# A helical minibinder on bacteriohemerythrin

The surface covered by the binder lies mainly along two neighboring helices of bacteriohemerythrin from Gammaproteobacteria, where aromatic and aliphatic side chains sit among charged ones. The 88-residue binder faces it with its second and third helices. All structures and outcomes here come from a computational model and remain untested by experiment.

Target: MSLMQWADDRYGTSVDLCDNQHKELFDRVNALNDAVINRDRSDIGNRLDNLVDFVLKHFETEERLMEERGYSGLDHHRQEHDLLVRTCTEIQDKFHAGEMDVEEATMTYIKNWLDHHIPVIDKLYGPTLSN

Starting binder: EDEEEDEERLEEILEMLEEQFEREFEEGFDSINDFIYAWAEFHEELESLFEEIRDENGGVPSEEVEYRLISRFFRFFFLAFLLYLKNR

In silico complex, binder last:
């Protein structure tokens, strides 16, 4: 069973570009989780890097759309993104330095963050960003 | 199915969980890793508690309400952690 399973009624934002990128994000989280289950530290590192790179790209896309459309919640939404980026890069840096492992608890944190951010925070921009 | 009783019970549970959170994390976190494991334990307790309540009350609260409550606790937990790091 995949760690993250897409459900339109739970995660859909009404913005196709964002929904598609969220599905790609789920794919990368699930790939990282598979590497964690297999305890393959090299594979974990590669998939962690891929996930963090995509998170940065995805947040930049969302913020650009919010700015272009004049979404009033942009500043608050950016703060949510900045907080996650700081956390993700700290995990990434410590992992590669040998100071931290990525394990089941780490994946629970990532899953819960996404389960908060997408259905609660991202959905707020739907009326403004959708046509 | 009395929604007032369900909401009152949920509020009591939330107060208990807030008290537990304050007791367990009064001194804060030394690292992101410590926070991650603390949240994993707290989240597991939340899921177990909601499953017990749902079994006793005919599926109330729904899984969707449970997700929203867990999401609120996670956000609050995460922001509190970041404030702790910033103030170190």
């Amino acid at each position: 069973m995949s760690l993250m399973q897409w459900a339109d009624d739970r995660y859909g934002t009404s913005v196709d570009l964002c929904d598609n990128q969220h599905k790609e994000l789920f794919d990368r989280v699930n790939a990282l989780n598979d590497a964690v289950i297999n305890r393959d530290r090299s594979d974990i590192g590669n998939r962690l890097d891929n996930l963090v790179d995509f998170v940065l790209k995805h947040f930049e896309t969302e913020e650009r759309l919010m700015e272009e459309r004049g979404y009033s919640g942009l500043d608050h939404h950016r703060q949510e993104h900045d907080l996650l980026v700081r956390t993700c890069t700290e995990i990434q840096d410590k992992f590669h330095a040998g100071e931290m492992d990525v394990e089941e608890a780490t994946m629970t944190y990532i899953k819960n963050w996404l389960d908060h951010h997408i259905p609660v925070i991202d959905k707020l921009y739907g009326p403004t960003l959708s046509n | 199915e009395d929604e007032e009783e369900d909401e009152e019970r949920l509020e009591e549970i939330l107060e208990m969980l807030e008290e537990q959170f304050e007791r367990e994390f009064e001194e804060g976190f030394d690292s992101i890793n410590d926070f991650i494991y603390a949240w994993a334990e707290f989240h597991e307790e939340l899921e177990s508690l909601f499953e017990e309540i749902r079994d006793e009350n005919g599926g109330v609260p729904s899984e969707e309400v449970e997700y929203r409550l867990i999401s609120r606790f996670f956000r609050f937990f995460f922001l509190a952690f970041l404030l702790y790091l910033k103030n170190r």

Each trial alters the parent sequence, meaning the best design so far. Changes always refer to binder positions.

## The two contact helices

The first trial changes I to D at position 32 and L to M at position 85, and is disfavored by the calculation. On helix 2, I32 rests against target T87, E90, I91 and K94, while L85 on helix 3 grazes target R86. The variant cannot be placed reliably. A carboxylate beside target I91 and E90 is a plausible cause, though neither change is tested alone.

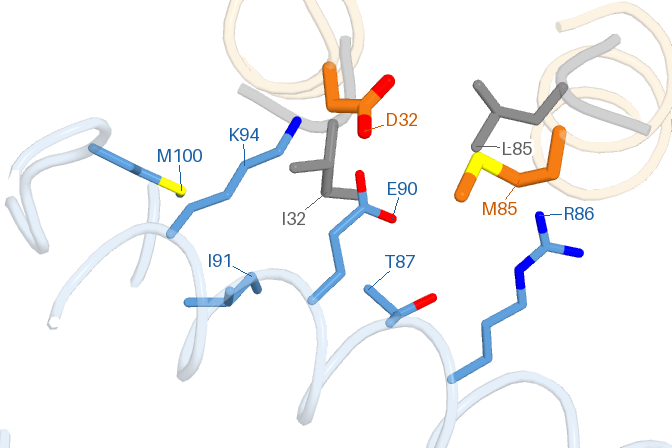
I to D at 32 and L to M at 85, overlaid on the parent's pose near target R86, I91 and K94, with old side chains gray, new ones orange and target residues blue. The close-ups each come from a single predicted structure, whose polar contacts are dashed; the text goes by what most predictions agree on, which may be fewer bonds.

Changing E to D at position 64 and Y to F at position 67, both on helix 3, leaves the prediction about level, so the parent stays. Position 64 is free of the target either way. Without its hydroxyl, residue 67 trades a hydrogen bond to target R10 for nonpolar contact with target V120, I121 and L124, while helix 2 loses some contacts.

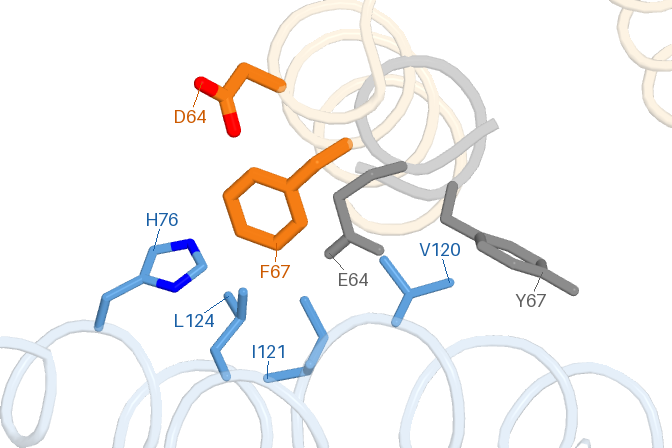
Y to F at 67 and E to D at 64, with target V120, I121 and L124.

Three changes together, F to Q at position 35, Y to F at position 37 and F to H at position 74, give a poorer predicted binder. In the parent, F35 and F74 both meet target Y109, F74 also meets target W113, and Y37 hydrogen-bonds to target E103. The variant has no dependable pose, perhaps because polar groups replace two hydrophobic rings as that bond is removed.

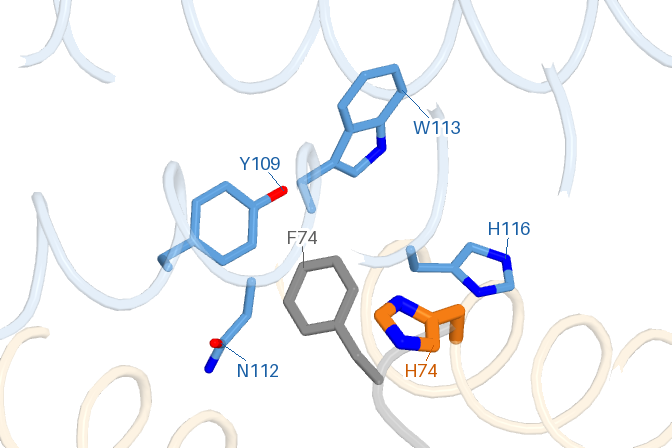
F to H at 74, beside target Y109 and W113.

The calculation disfavors I to N at position 32 combined with W to T at position 39, and leaves the binding geometry uncertain. Threonine probably cannot replace the indole, which lies against target Y109 and hydrogen-bonds to target N112. Asparagine also puts a polar group where I32 meets target I91, so either change could be responsible.

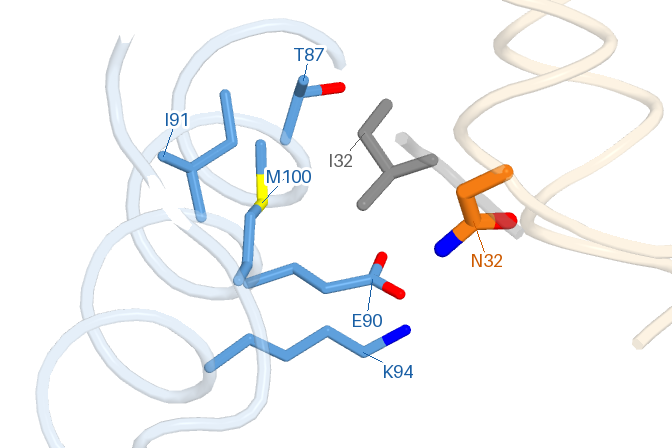
I to N at 32, overlaid on the parent's pose near target I91 and K94.

S to F at position 31, in the loop before helix 2, makes a poorer predicted binder. The serine has no persistent target partner, yet the variant cannot be docked with confidence. The contacts do not explain why.

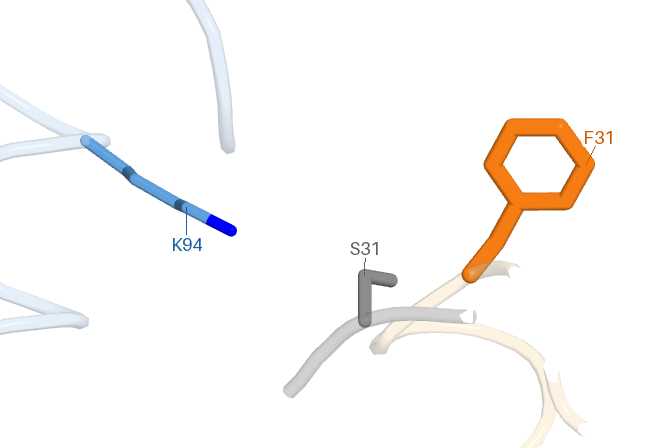
S to F at 31, overlaid on the parent's pose near target K94.

L to V at position 85 is strongly favored by the calculation and enters the parent sequence. Where leucine only brushed target R86, valine sits against target E90, and the binder shifts. Binder N33 gains hydrogen bonds to target E103 and the backbone of target D101, although F35 leaves target Y109. The shorter side chain may allow a better seating of the whole interface.

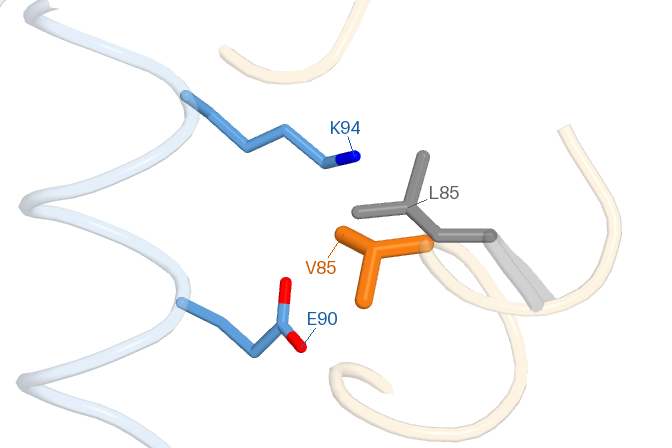
L to V at 85, shown in the new pose with target E90 and K94.

## Around target Y109 and N112

The calculation is indifferent to H to Y at position 43 on helix 2, and the parent is kept. Either ring lies against target N112, so the larger one appears to add little.

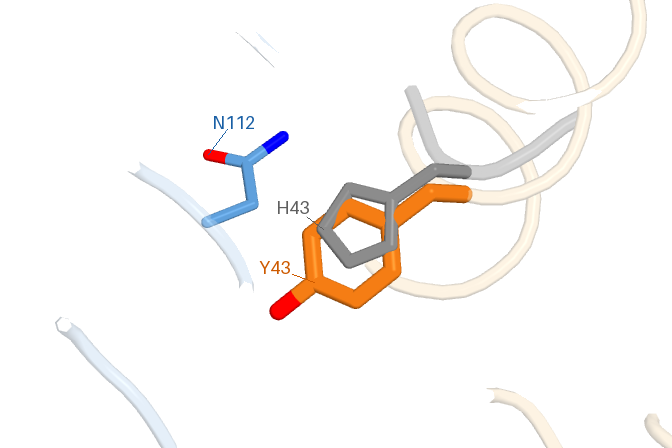
H to Y at 43, beside target N112.

W to R at position 39 yields a much poorer predicted binder. Tryptophan contacts target Y109, whereas the arginine variant finds no reliable placement. A flexible, charged chain may be a poor substitute for a broad ring, either at the interface or within the binder's fold.

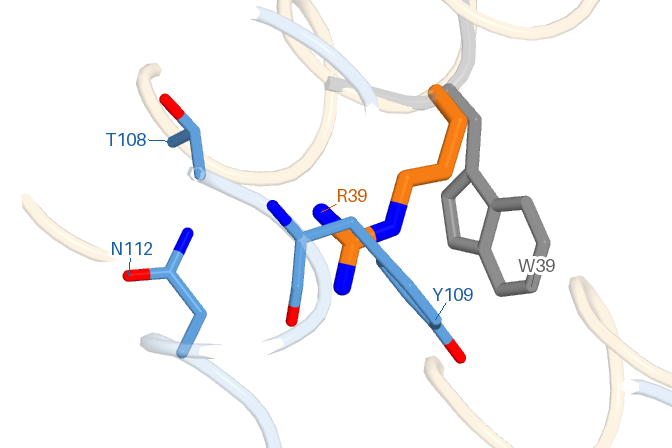
W to R at 39, overlaid on the parent's pose near target T108, Y109 and N112.

On helix 3, I to K at position 70 with F to D at position 81 is strongly disfavored by the calculation. I70 lies against target H116, which lysine no longer engages. F81 covers target T87 and I91, while aspartate instead hydrogen-bonds to target Y109. The pose moves, and binder N33 and S71 lose their hydrogen bonds to the target. The new bond apparently cannot repay these losses.

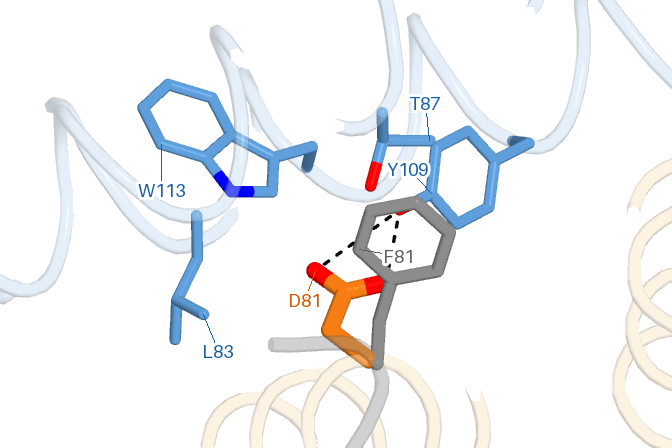
F to D at 81, shown in the new pose with target T87 and Y109.

## From target A105 to the flanking patches

With I to L at position 36, the design is a better predicted binder and becomes the parent. Both isomers touch target A105, but binder Y37 now hydrogen-bonds to target E103 and N33 lies against that glutamate. Some contacts of binder W39 and F78 disappear. Leucine's different branching may let helix 2 settle more comfortably.

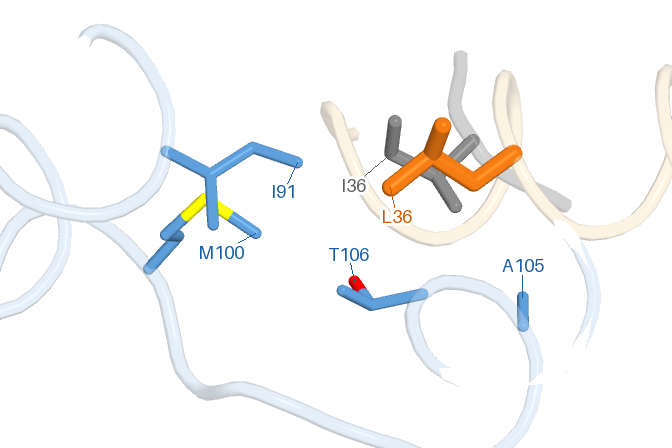
I to L at 36, near target I91, M100, A105 and T106.

The calculation favors F to Y at position 78 together with L to K at position 82, and both are carried forward. Either ring at 78 meets target L83 and R86, and neither residue at 82 holds a target contact. More polar groups may suit this edge of helix 3, but the contacts reveal no cause.

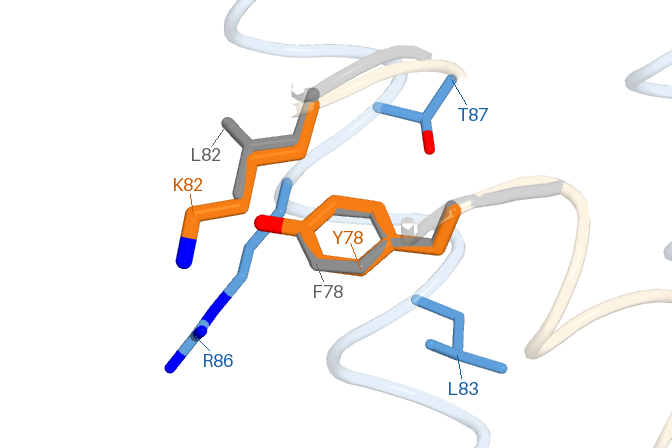
F to Y at 78 and L to K at 82, near target L83, R86 and T87.

E to R at position 7, H to Y at position 43 and Y to G at position 67 produce a better predicted binder, the next parent. Position 7, on helix 1, stays clear of the target, and residue 43 keeps its contact with target N112. Y67 had hydrogen-bonded to target H76 and covered target V120, I121 and L124, whereas glycine only skims target H116 and V120. That ring is evidently dispensable here, though the source of the gain is unclear.

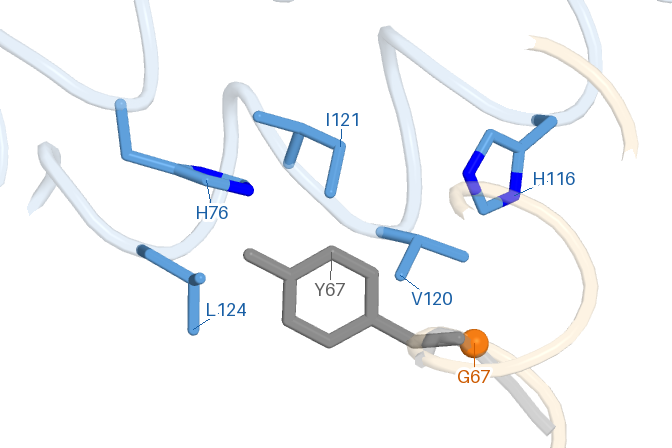
Y to G at 67, near target H76, H116, V120, I121 and L124.

## The middle of the interface

The set of L to V at position 36, I to V at position 70 and F to I at position 77 is heavily disfavored by the calculation. The valines preserve contact with target A105 and H116, respectively, and V36 adds target T106. On helix 3, however, I77 loses the phenylalanine's hold on target T87 and Y109. That missing ring is the likeliest explanation, although all three side chains shrink at once.

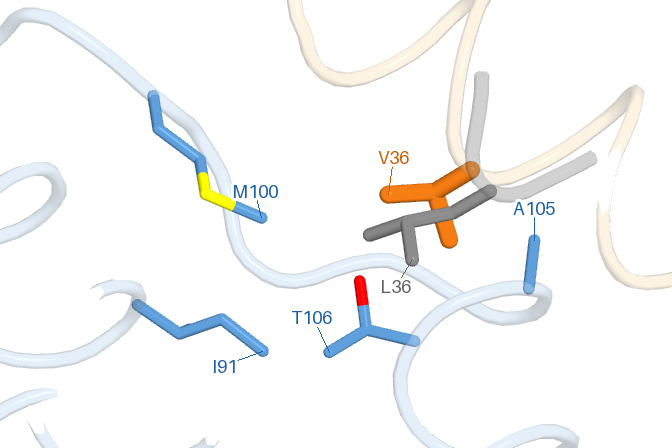
L to V at 36, near target A105 and T106.

F to Y at position 74 gives a poorer predicted binder. Phenylalanine nestles among target Y109, N112, W113 and H116. Tyrosine keeps most of this packing and adds hydrogen bonds to the backbone of target N112 and W113, while binder Y37 loses its packing against target E103. Burying a hydroxyl here may cost more than those bonds return.

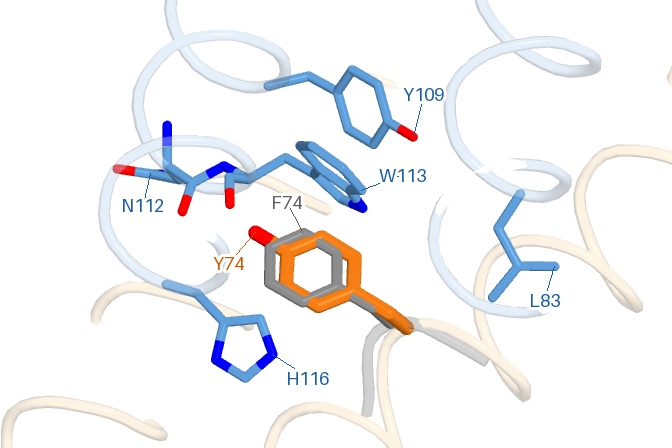
F to Y at 74, among target Y109, N112, W113 and H116.

## The periphery and the region of target E103

Predicted binding is essentially unchanged by L to V at position 17, A to V at position 38 and S to P at position 62, which are not retained. These sites, on helix 1, helix 2 and the following loop, make no lasting contact with the target before or after.

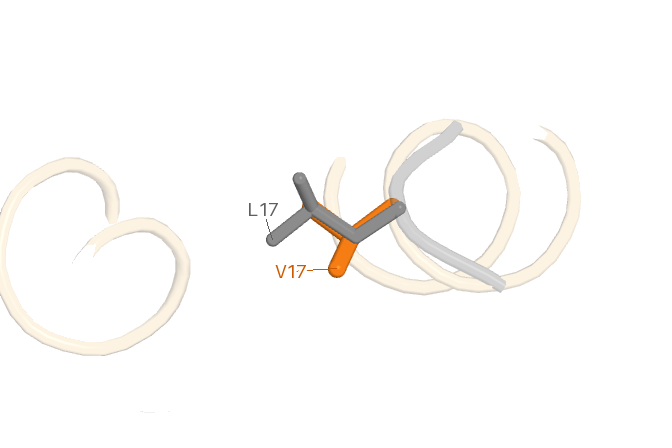
L to V at 17, with no target residue close enough to draw.

Y to R at position 37, W to F at position 39 and R to A at position 75 are together neither favored nor disfavored, so the parent stands. R37 replaces a hydrogen bond to target E103 with a salt bridge, and F39 meets target Y109 more fully than the tryptophan now does. A75 gives up a salt bridge to target E80. Gains and losses may cancel.

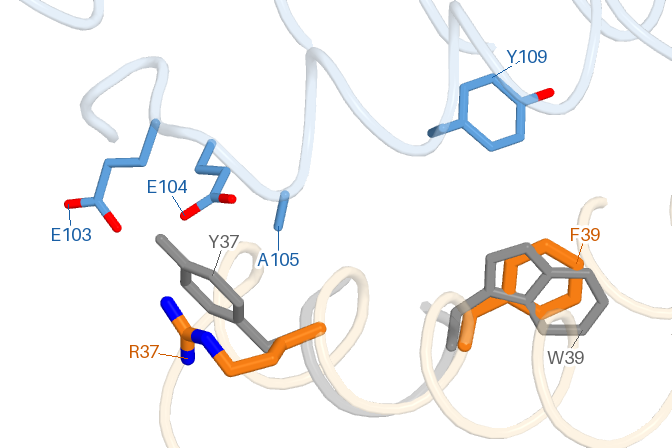
Y to R at 37 and W to F at 39, near target E103, A105 and Y109.

On its own, S to P at position 62 makes no appreciable difference to the calculation and is not adopted. Neither residue engages the target, and the loop seems to tolerate the more rigid proline.

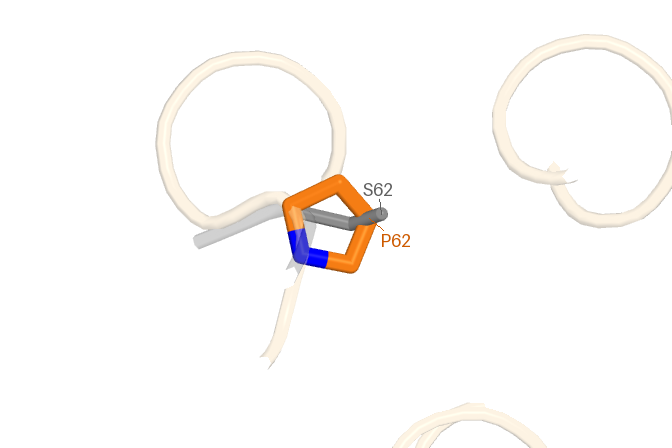
S to P at 62, with no target residue close enough to draw.

## What the surface asks of a binder

The best design carries R7, L36, Y43, G67, Y78, K82 and V85. It is a far better predicted binder than the start, with a confidently modelled interface.

Final binder: EDEEEDRERLEEILEMLEEQFEREFEEGFDSINDFLYAWAEFYEELESLFEEIRDENGGVPSEEVEGRLISRFFRFFYLAFKLYVKNR

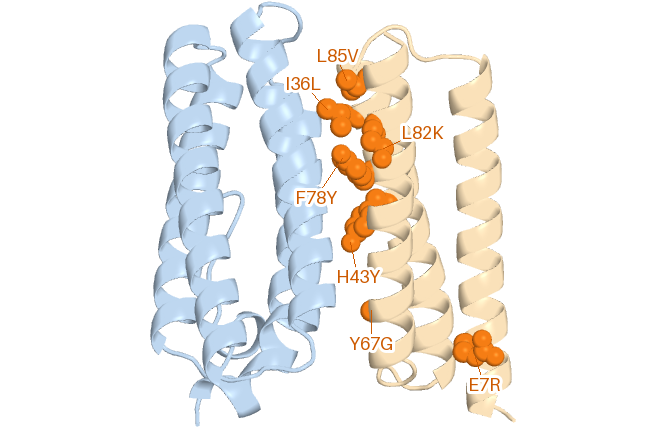
The final complex, with the target pale blue, the binder pale orange and side chains that differ from the start as orange spheres.

The predictions favor a largely hydrophobic face on helix 3. Binder F74 occupies the site formed by target Y109, N112, W113 and H116, flanked by I70 on target H116 and by F77 and F81 around target T87. At position 85, near target E90 and K94, compact valine is preferred to leucine.

On helix 2, they favor leucine at 36 over target A105, and support keeping I32 against target K94 and M100 and an aromatic residue at 39. Polar contacts border this core: binder N33 and Y37 bond to target D101 and E103, S71 to target H116, and R75 to target E80.

The predictions argue against a hydroxyl on the ring at 74, arginine at 39 and phenylalanine at 31. Polar replacements at 32, 70 and 81 and loss of the ring at 77 also look unpromising, though they are tested only in combination. An added hydrogen bond is no guarantee of better predicted binding on this surface.